# Fitting a minibinder to a helical site on a bacterial DNA ligase domain

A surface that mixes positive charges, polar groups and nonpolar side chains poses a chemical problem: a binder must match its shape while making up for the water it displaces. Here that surface belongs to a bacterial NAD-dependent DNA ligase adenylation domain-containing protein, and its partner is an 85-residue minibinder.

Target sequence: MNSLLQQRLRQFLVHSYLYYKLDESIINDTEYDRICMELRDLLKKHPEEDLPFRKIAEKALGDEASGYSIRQYPPSIISASMHLLYQNNYRQQMSFTHFLERFGARVATESHG

Starting binder: SFSLKEFKEELKEVDSFPGDLIKKLDEIESKEEDSEREKLEKIIKAIDKFIKKVYKKYLDKDKKKYEKYMSILNNAMSDIYRELV

The predicted pose of the binder on its target:
């Protein structure tokens, strides 16, 4: 229903994953904080909207105003994050296959508890 | 931005294996009632399913073709996610 809410939710999860799980960033801190604030406001304005991953974001933003506490991310979010990180920072240096091999140990130690 | 036309052309240049994927992509494109975002999400799902077929058919049989397909498919996924996220 609300396409902006869906977009901000994906942005929040993708950039939280990059920043807190991979120690990477493709946006600056000000833009990340803006996404967190806007998503929190949109979730309040649309309490009846049932969206994928809504509960993950509500829990994180209710306590901390960021994605710091998120322990496990949906596979679709991890996939989006890896593609965007590759395109933004690594595409000119290596193939996507080699990129995933480089990041696989980091993802495995953080994501598979 | 993601170009469905260029993506289909790249797939056809490898061999005839992606025929069912190309038919699915044409069906997705033709749905006038779907928004552009909805079409892109359906395309991601179709690509994900086809990646599994490429893995099954080529990984142990033809590593060069496997790598060619995975490059095309992952680049398409990246272009789509740049629009969706």
């Amino acid at each position: 229903m609300n396409s902006l809410l869906q977009q901000r939710l994906r942005q929040f999860l993708v950039h939280s994953y990059l920043y807190y799980k991979l120690d990477e960033s493709i946006i600056n801190d000000t833009e990340y904080d803006r996404i967190c604030m806007e998503l929190r406001d949109l979730l309040k304005k649309h309490p009846e909207e049932d969206l994928p991953f809504r509960k993950i974001a509500e829990k994180a933003l209710g306590d901390e105003a960021s994605g710091y506490s998120i322990r496990q991310y949906p596979p679709s979010i991890i996939s989006a994050s890896m593609h965007l990180l590759y395109q933004n920072n690594y595409r000119q240096q290596m193939s996507f296959t080699h990129f995933l091999e480089r990041f696989g140990a980091r993802v495995a130690t953080e994501s598979h508890g | 931005s993601f170009s469905l036309k260029e993506f289909k052309e790249e797939l056809k240049e490898v061999d005839s294996f992606p025929g069912d994927l190309i038919k699915k992509l044409d069906e997705i494109e033709s749905k006038e009632e779907d928004s552009e975002r909805e079409k892109l999400e359906k395309i991601i799902k179709a690509i994900d399913k086809f990646i599994k077929k490429v893995y099954k058919k080529y990984l142990d049989k033809d590593k060069k073709k496997y790598e060619k397909y995975m490059s095309i498919l992952n680049n398409a996924m990246s272009d789509i996610y740049r629009e969706l996220v």

All structures and outcomes here come from computation, and none has been measured. Each candidate is made from, and compared with, the best design so far, called the reference.

## Helix 3 and the target's R10

With E to R at position 41 in place, predicted binding is weaker than for the reference, which at this stage is the starting design. The binder's E41 forms a salt bridge with the target's R10, whereas the arginine variant cannot be placed reliably. Repulsion between like charges is a plausible cause, and E41 stays.

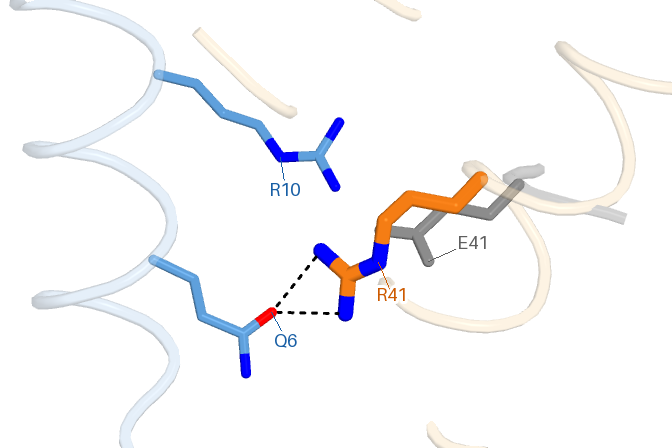
E to R at position 41 is shown near target Q6 and R10, with the old side chain gray, the new one orange and target residues blue. Here and below, any dashes link polar atoms that lie close in one sampled model; only those that persist from model to model count as bonds in the text.

If you replace R with E at position 37, predicted binding goes up. The binder's R37 sits close to the similarly charged target R10, and glutamate turns that encounter into a salt bridge. This likely explains the gain, although helix 4 also adjusts, with binder N74 gaining a hydrogen bond to target H83. This candidate becomes the reference.

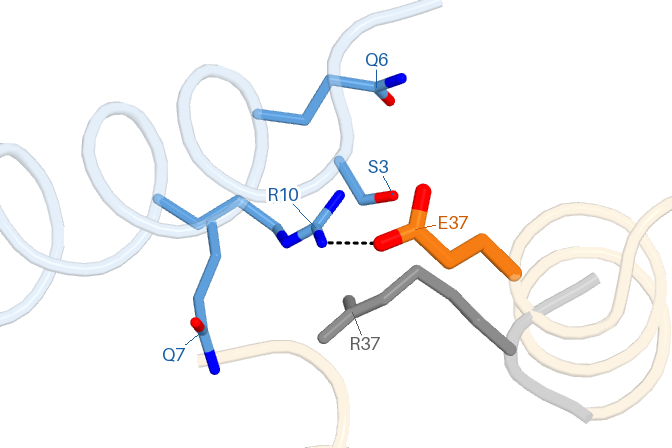
R to E at position 37 is shown with target S3, Q6, Q7 and R10.

The binder bearing K to E at position 52 is predicted to stick about as well as the reference. Neither side chain keeps a contact with the target, which may be why this charge reversal matters little. K52 is retained.

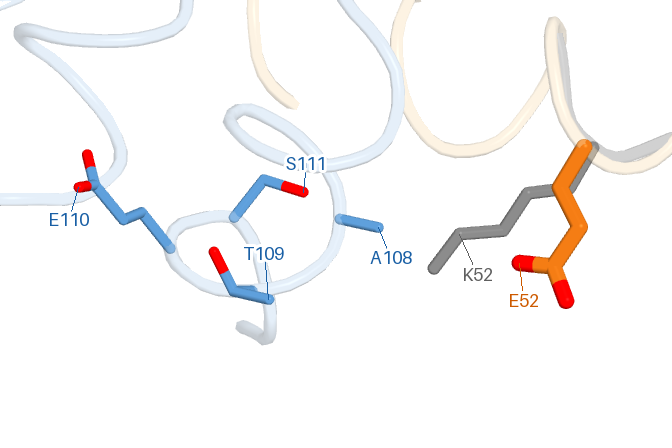
K to E at position 52 is shown with target A108, T109, E110 and S111.

## Helix 4 and the binder's tip

Here V to Y at position 85 is examined, and modelled binding is diminished by it. The binder's terminal valine nestles among target R10, Q11, V14 and L84. Tyrosine keeps the backbone hydrogen bond to Q11 but trades packing there for target A80, and the binder shifts. The ring is probably too bulky, so V85 stays.

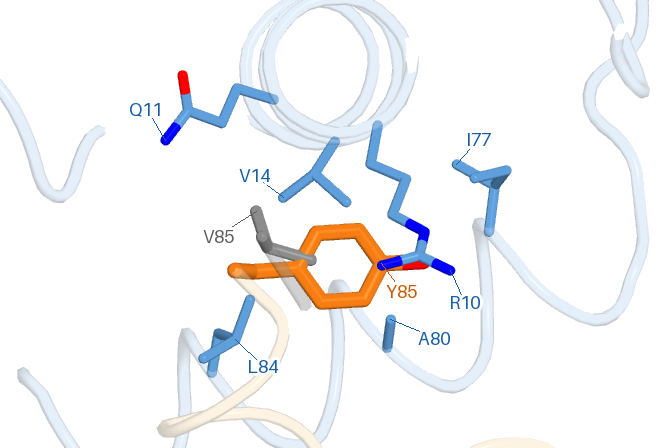
V to Y at position 85 is shown with target R10, Q11, V14, A80 and L84.

Replacing M with R at position 77 renders the binder less potent in the prediction. Both side chains lie against target H83, and arginine adds a hydrogen bond to target S79. However, binder N74 loses its hydrogen bond to H83 and its contact with target Y86. The new bond may not repay that rearrangement, and M77 is kept.

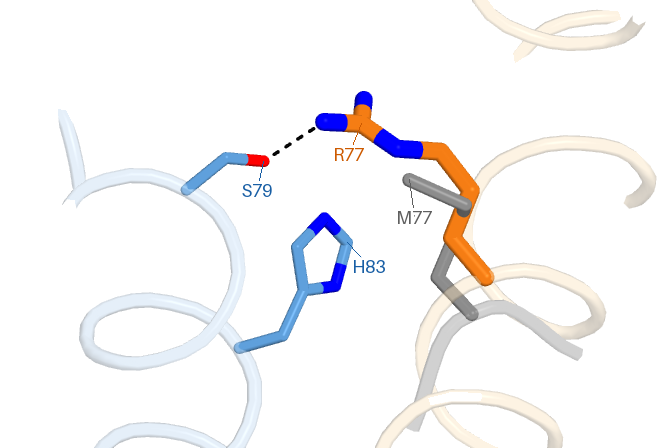
M to R at position 77 is shown with target S79 and H83.

The way I see it, L to K at position 84 is a large loss for predicted binding. The binder's L84 rests against target R10 and hydrogen-bonds to it through the backbone. With lysine, no dependable arrangement emerges, perhaps because a charge replaces nonpolar surface beside the arginine. The leucine stays.

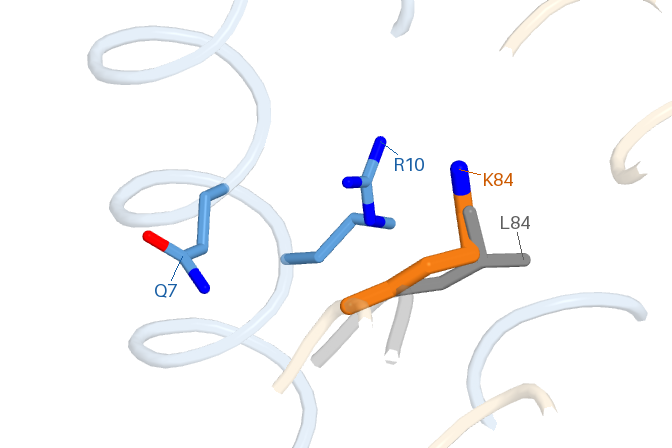
L to K at binder position 84 is shown with target Q7 and R10.

With V to L at position 85 in place, computed binding is weaker than for the reference. Valine fits against target V14 and L84, while the leucine variant's placement is too uncertain to read contacts from. Being hydrophobic is apparently not enough here, and V85 remains.

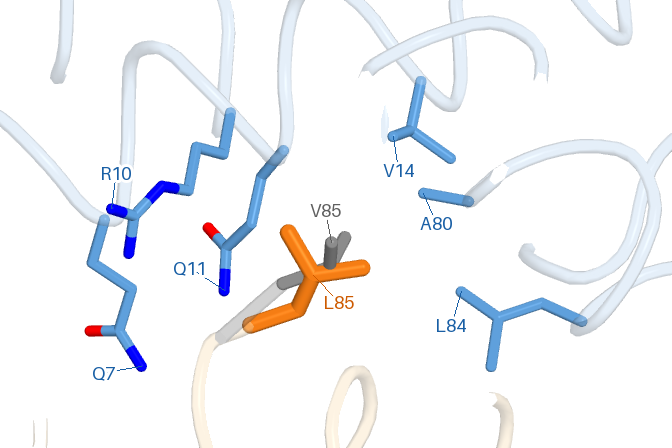
V to L at position 85 is shown with target R10, Q11, V14, A80 and L84.

## The side chains facing R10

If you replace E with F at position 41, predicted binding goes up. The salt bridge to target R10 gives way to packing against the same residue, and binder R82 gains a hydrogen bond to target Q87. Aromatic rings pair well with arginine's flat, charged group, and binder E37 still offers a counter-charge, which may make the exchange worthwhile. F41 joins the reference.

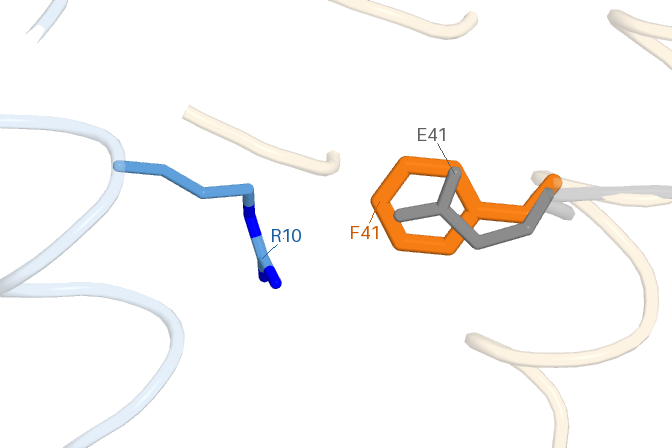
E to F at position 41 is shown with target R10.

The binder bearing E to D at position 37 is expected to hold the target about as well as the reference. The shorter aspartate still forms the salt bridge to target R10, suggesting that charge matters more than reach. E37 is retained.

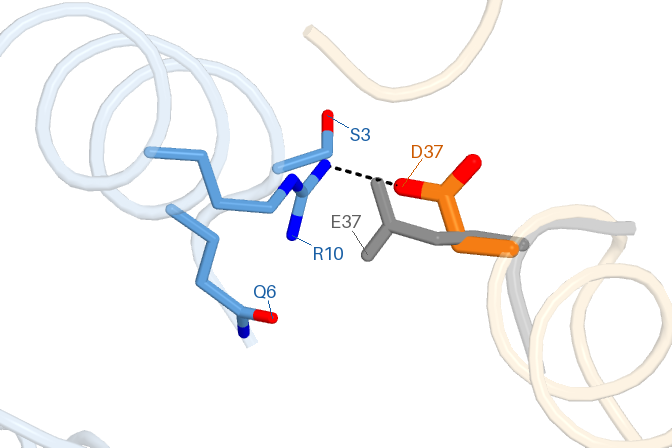
E to D at position 37 is shown with target S3, Q6 and R10.

## The surface around the target's H83

Here N to I at position 74 is examined, and predicted binding is enhanced. Asparagine touches target H83 and F96, and isoleucine extends that contact to Y86. A branched hydrocarbon plausibly suits this cluster of rings, even though binder S78 loses its hydrogen bond to H83. I74 is carried forward.

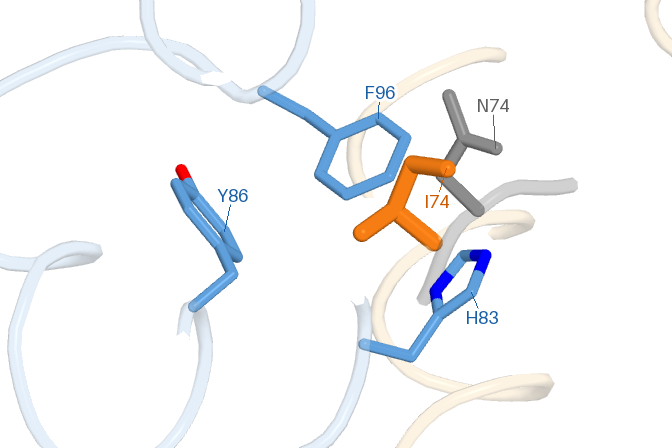
N to I at position 74 is shown with target H83, Y86 and F96.

Replacing Y with F at position 81 lowers the binder's predicted potency. Either ring lies against target S79, A80, H83 and L84, but phenylalanine lacks the hydroxyl that hydrogen-bonds to S79. That bond is the likeliest cost, although binder R82 also loses touch with target L84. Y81 stays.

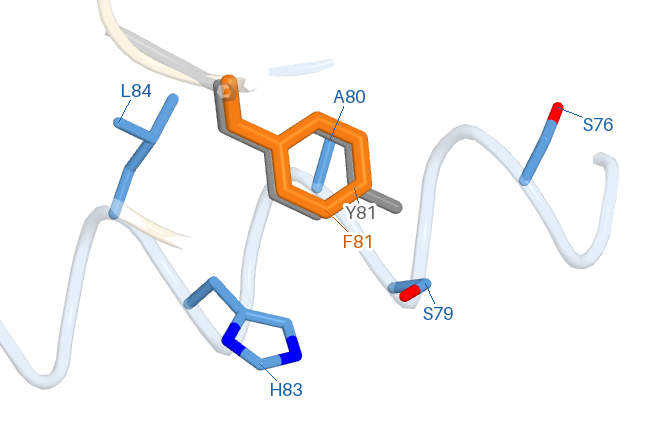
Y to F at position 81 is shown with target S79, A80, H83 and L84.

As I read it, combining I to N at position 74, M to K at position 77 and R to K at position 82 is a gain for predicted binding. N74 gives up target Y86, K77 still lies against target H83, and K82 keeps target Q87 but leaves target L84.

Elsewhere, binder D79 gains a salt bridge to target R91, binder N75 meets that same arginine, and binder S78 recovers its hydrogen bond to H83. Binder Y81 loses its contacts with target S79 and L84. The new interactions may outweigh the lost ones, but no single replacement can take the credit. All three enter the reference.

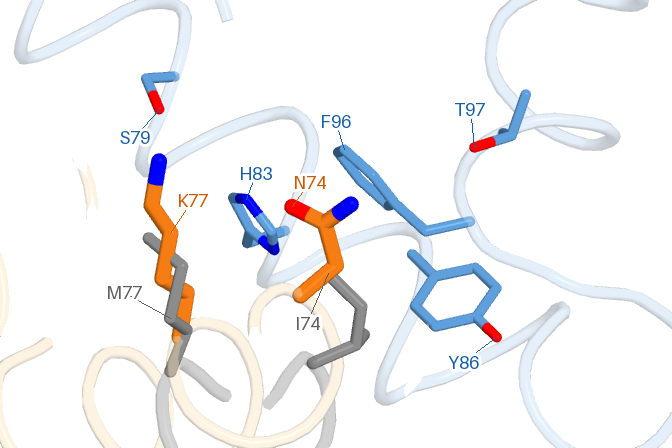
I to N at position 74 and M to K at position 77 are shown with target S79, H83, Y86 and F96.

## Helix 2, the tip and the surroundings of R10

With S to K at position 30 in place, predicted binding is about the same as for the reference. This helix 2 position makes no lasting contact with the target in either form, and S30 is kept.

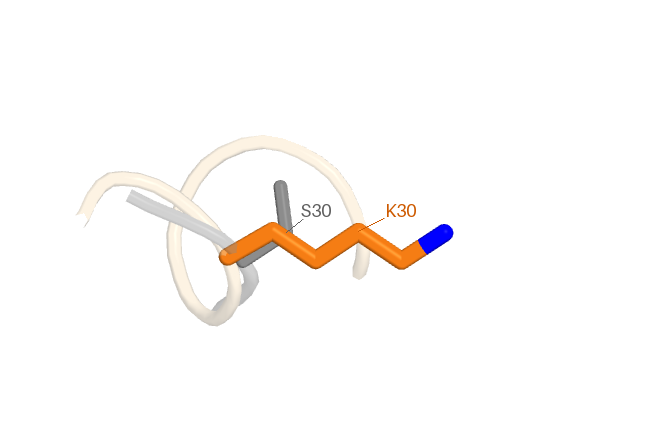
S to K at position 30 is shown, with no target residue near enough to draw.

If you replace V with L at position 85 in the current reference, predicted binding drops sharply. Leucine reaches target R10 and A80 and adds a backbone hydrogen bond to target H15. It stops packing against target Q11, however, and the neighbouring binder L84 loses its backbone bond to R10. The longer side chain seems to unseat the tip, so valine stays.

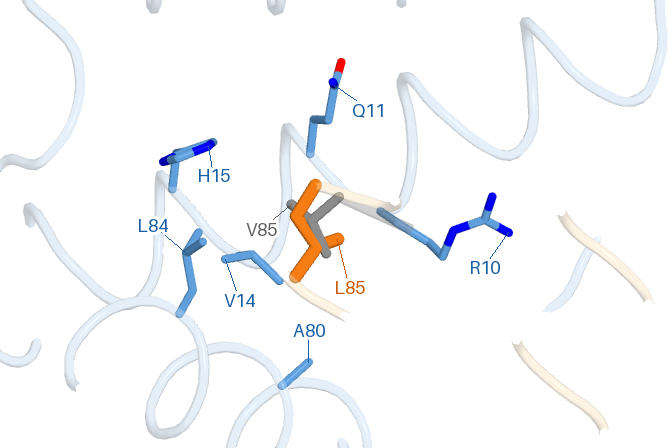
V to L at position 85 is shown with target R10, Q11, V14, H15, A80 and L84.

The binder bearing D to E at position 26, F to V at position 41 and L to K at position 59 is predicted to stick worse than the reference. Positions 26 and 59 have no persistent target contact before or after, while V41 loses the ring's contact with target R10. That loss is the natural suspect, though this candidate does not isolate it. None of the three is kept.

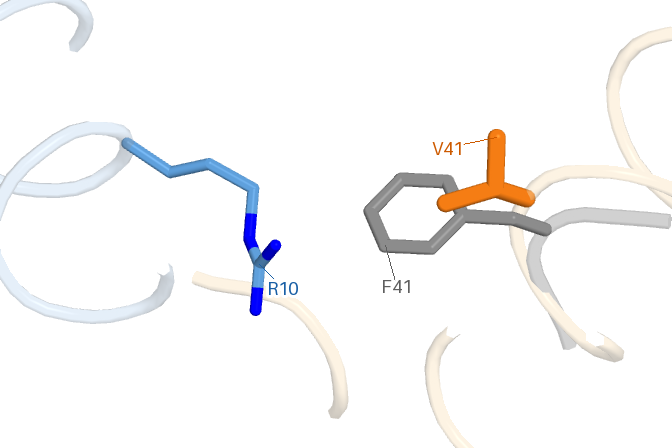
F to V at position 41 is shown with target R10.

Here L to E at position 84 is examined, and computed binding is greatly diminished. The binder's leucine hydrogen-bonds through its backbone to target R10, but the glutamate variant has no trustworthy placement. Since lysine also fares badly, losing nonpolar character is a better explanation than the sign of the charge. L84 remains.

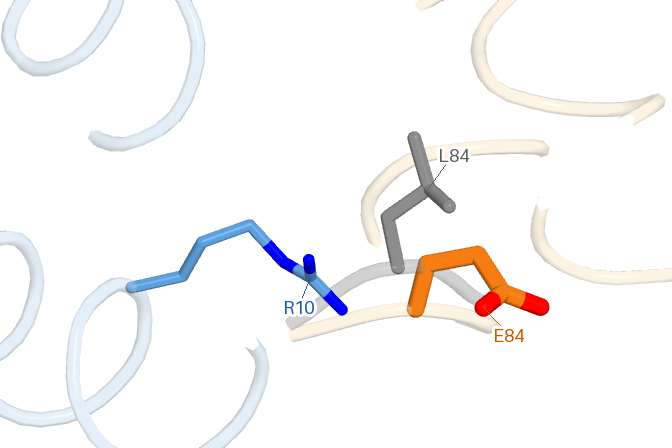
L to E at binder position 84 is shown with target R10.

Replacing V with Y at position 85 renders this reference far less potent in the prediction. Tyrosine keeps the backbone bond to target Q11 but, like leucine, exchanges packing there for target R10 and A80. Extra bulk again appears to fit poorly, and the reference is unchanged.

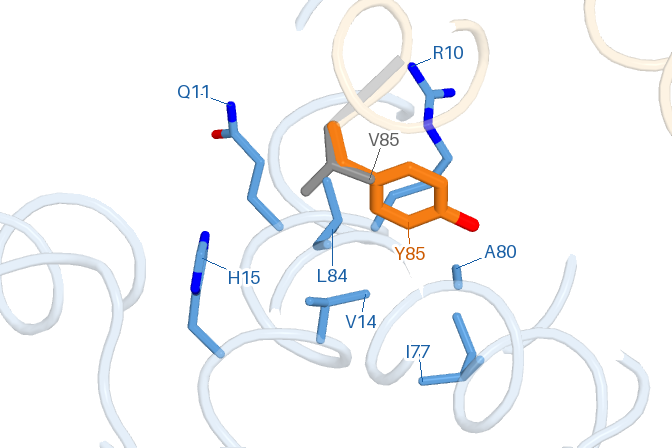
V to Y at position 85 is shown with target R10, Q11, V14, H15, A80 and L84.

## The whole interface

The best design carries R to E at position 37, E to F at position 41, M to K at position 77 and R to K at position 82. It is predicted to bind far better than the start, and its interface is modelled with confidence.

Final binder: SFSLKEFKEELKEVDSFPGDLIKKLDEIESKEEDSEEEKLFKIIKAIDKFIKKVYKKYLDKDKKKYEKYMSILNNAKSDIYKELV

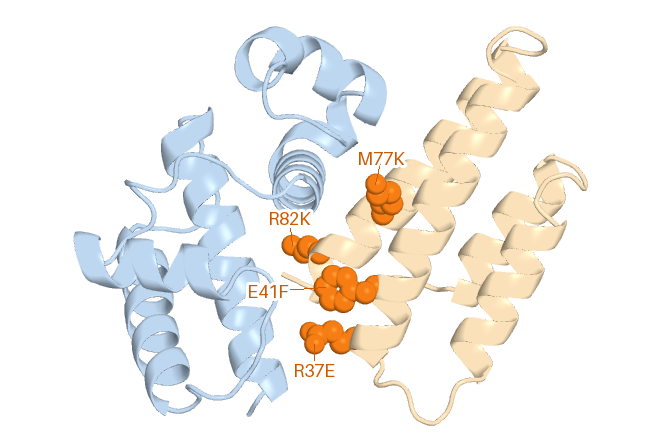
The final complex is shown with the target pale blue, the binder pale orange and side chains that differ from the start as orange spheres.

Around target R10, the predictions favor an acidic side chain, either E or D, at binder position 37 and an aromatic ring at 41. At the tip, they favor leucine at 84 and compact valine at 85, whose backbones bond to target R10 and Q11 respectively.

Along helix 4, they favor tyrosine at 81 and serine at 78 against target H83, with binder D79 paired to target R91. Isoleucine helps at 74 as a single replacement, yet N74, K77 and K82 do better as a set.

The predictions argue against arginine at 37, 41 or 77, either charge at 84, larger side chains at 85 and removing the hydroxyl at 81. The replacements at 30 and 52, which lack stable target contacts, make little predicted difference.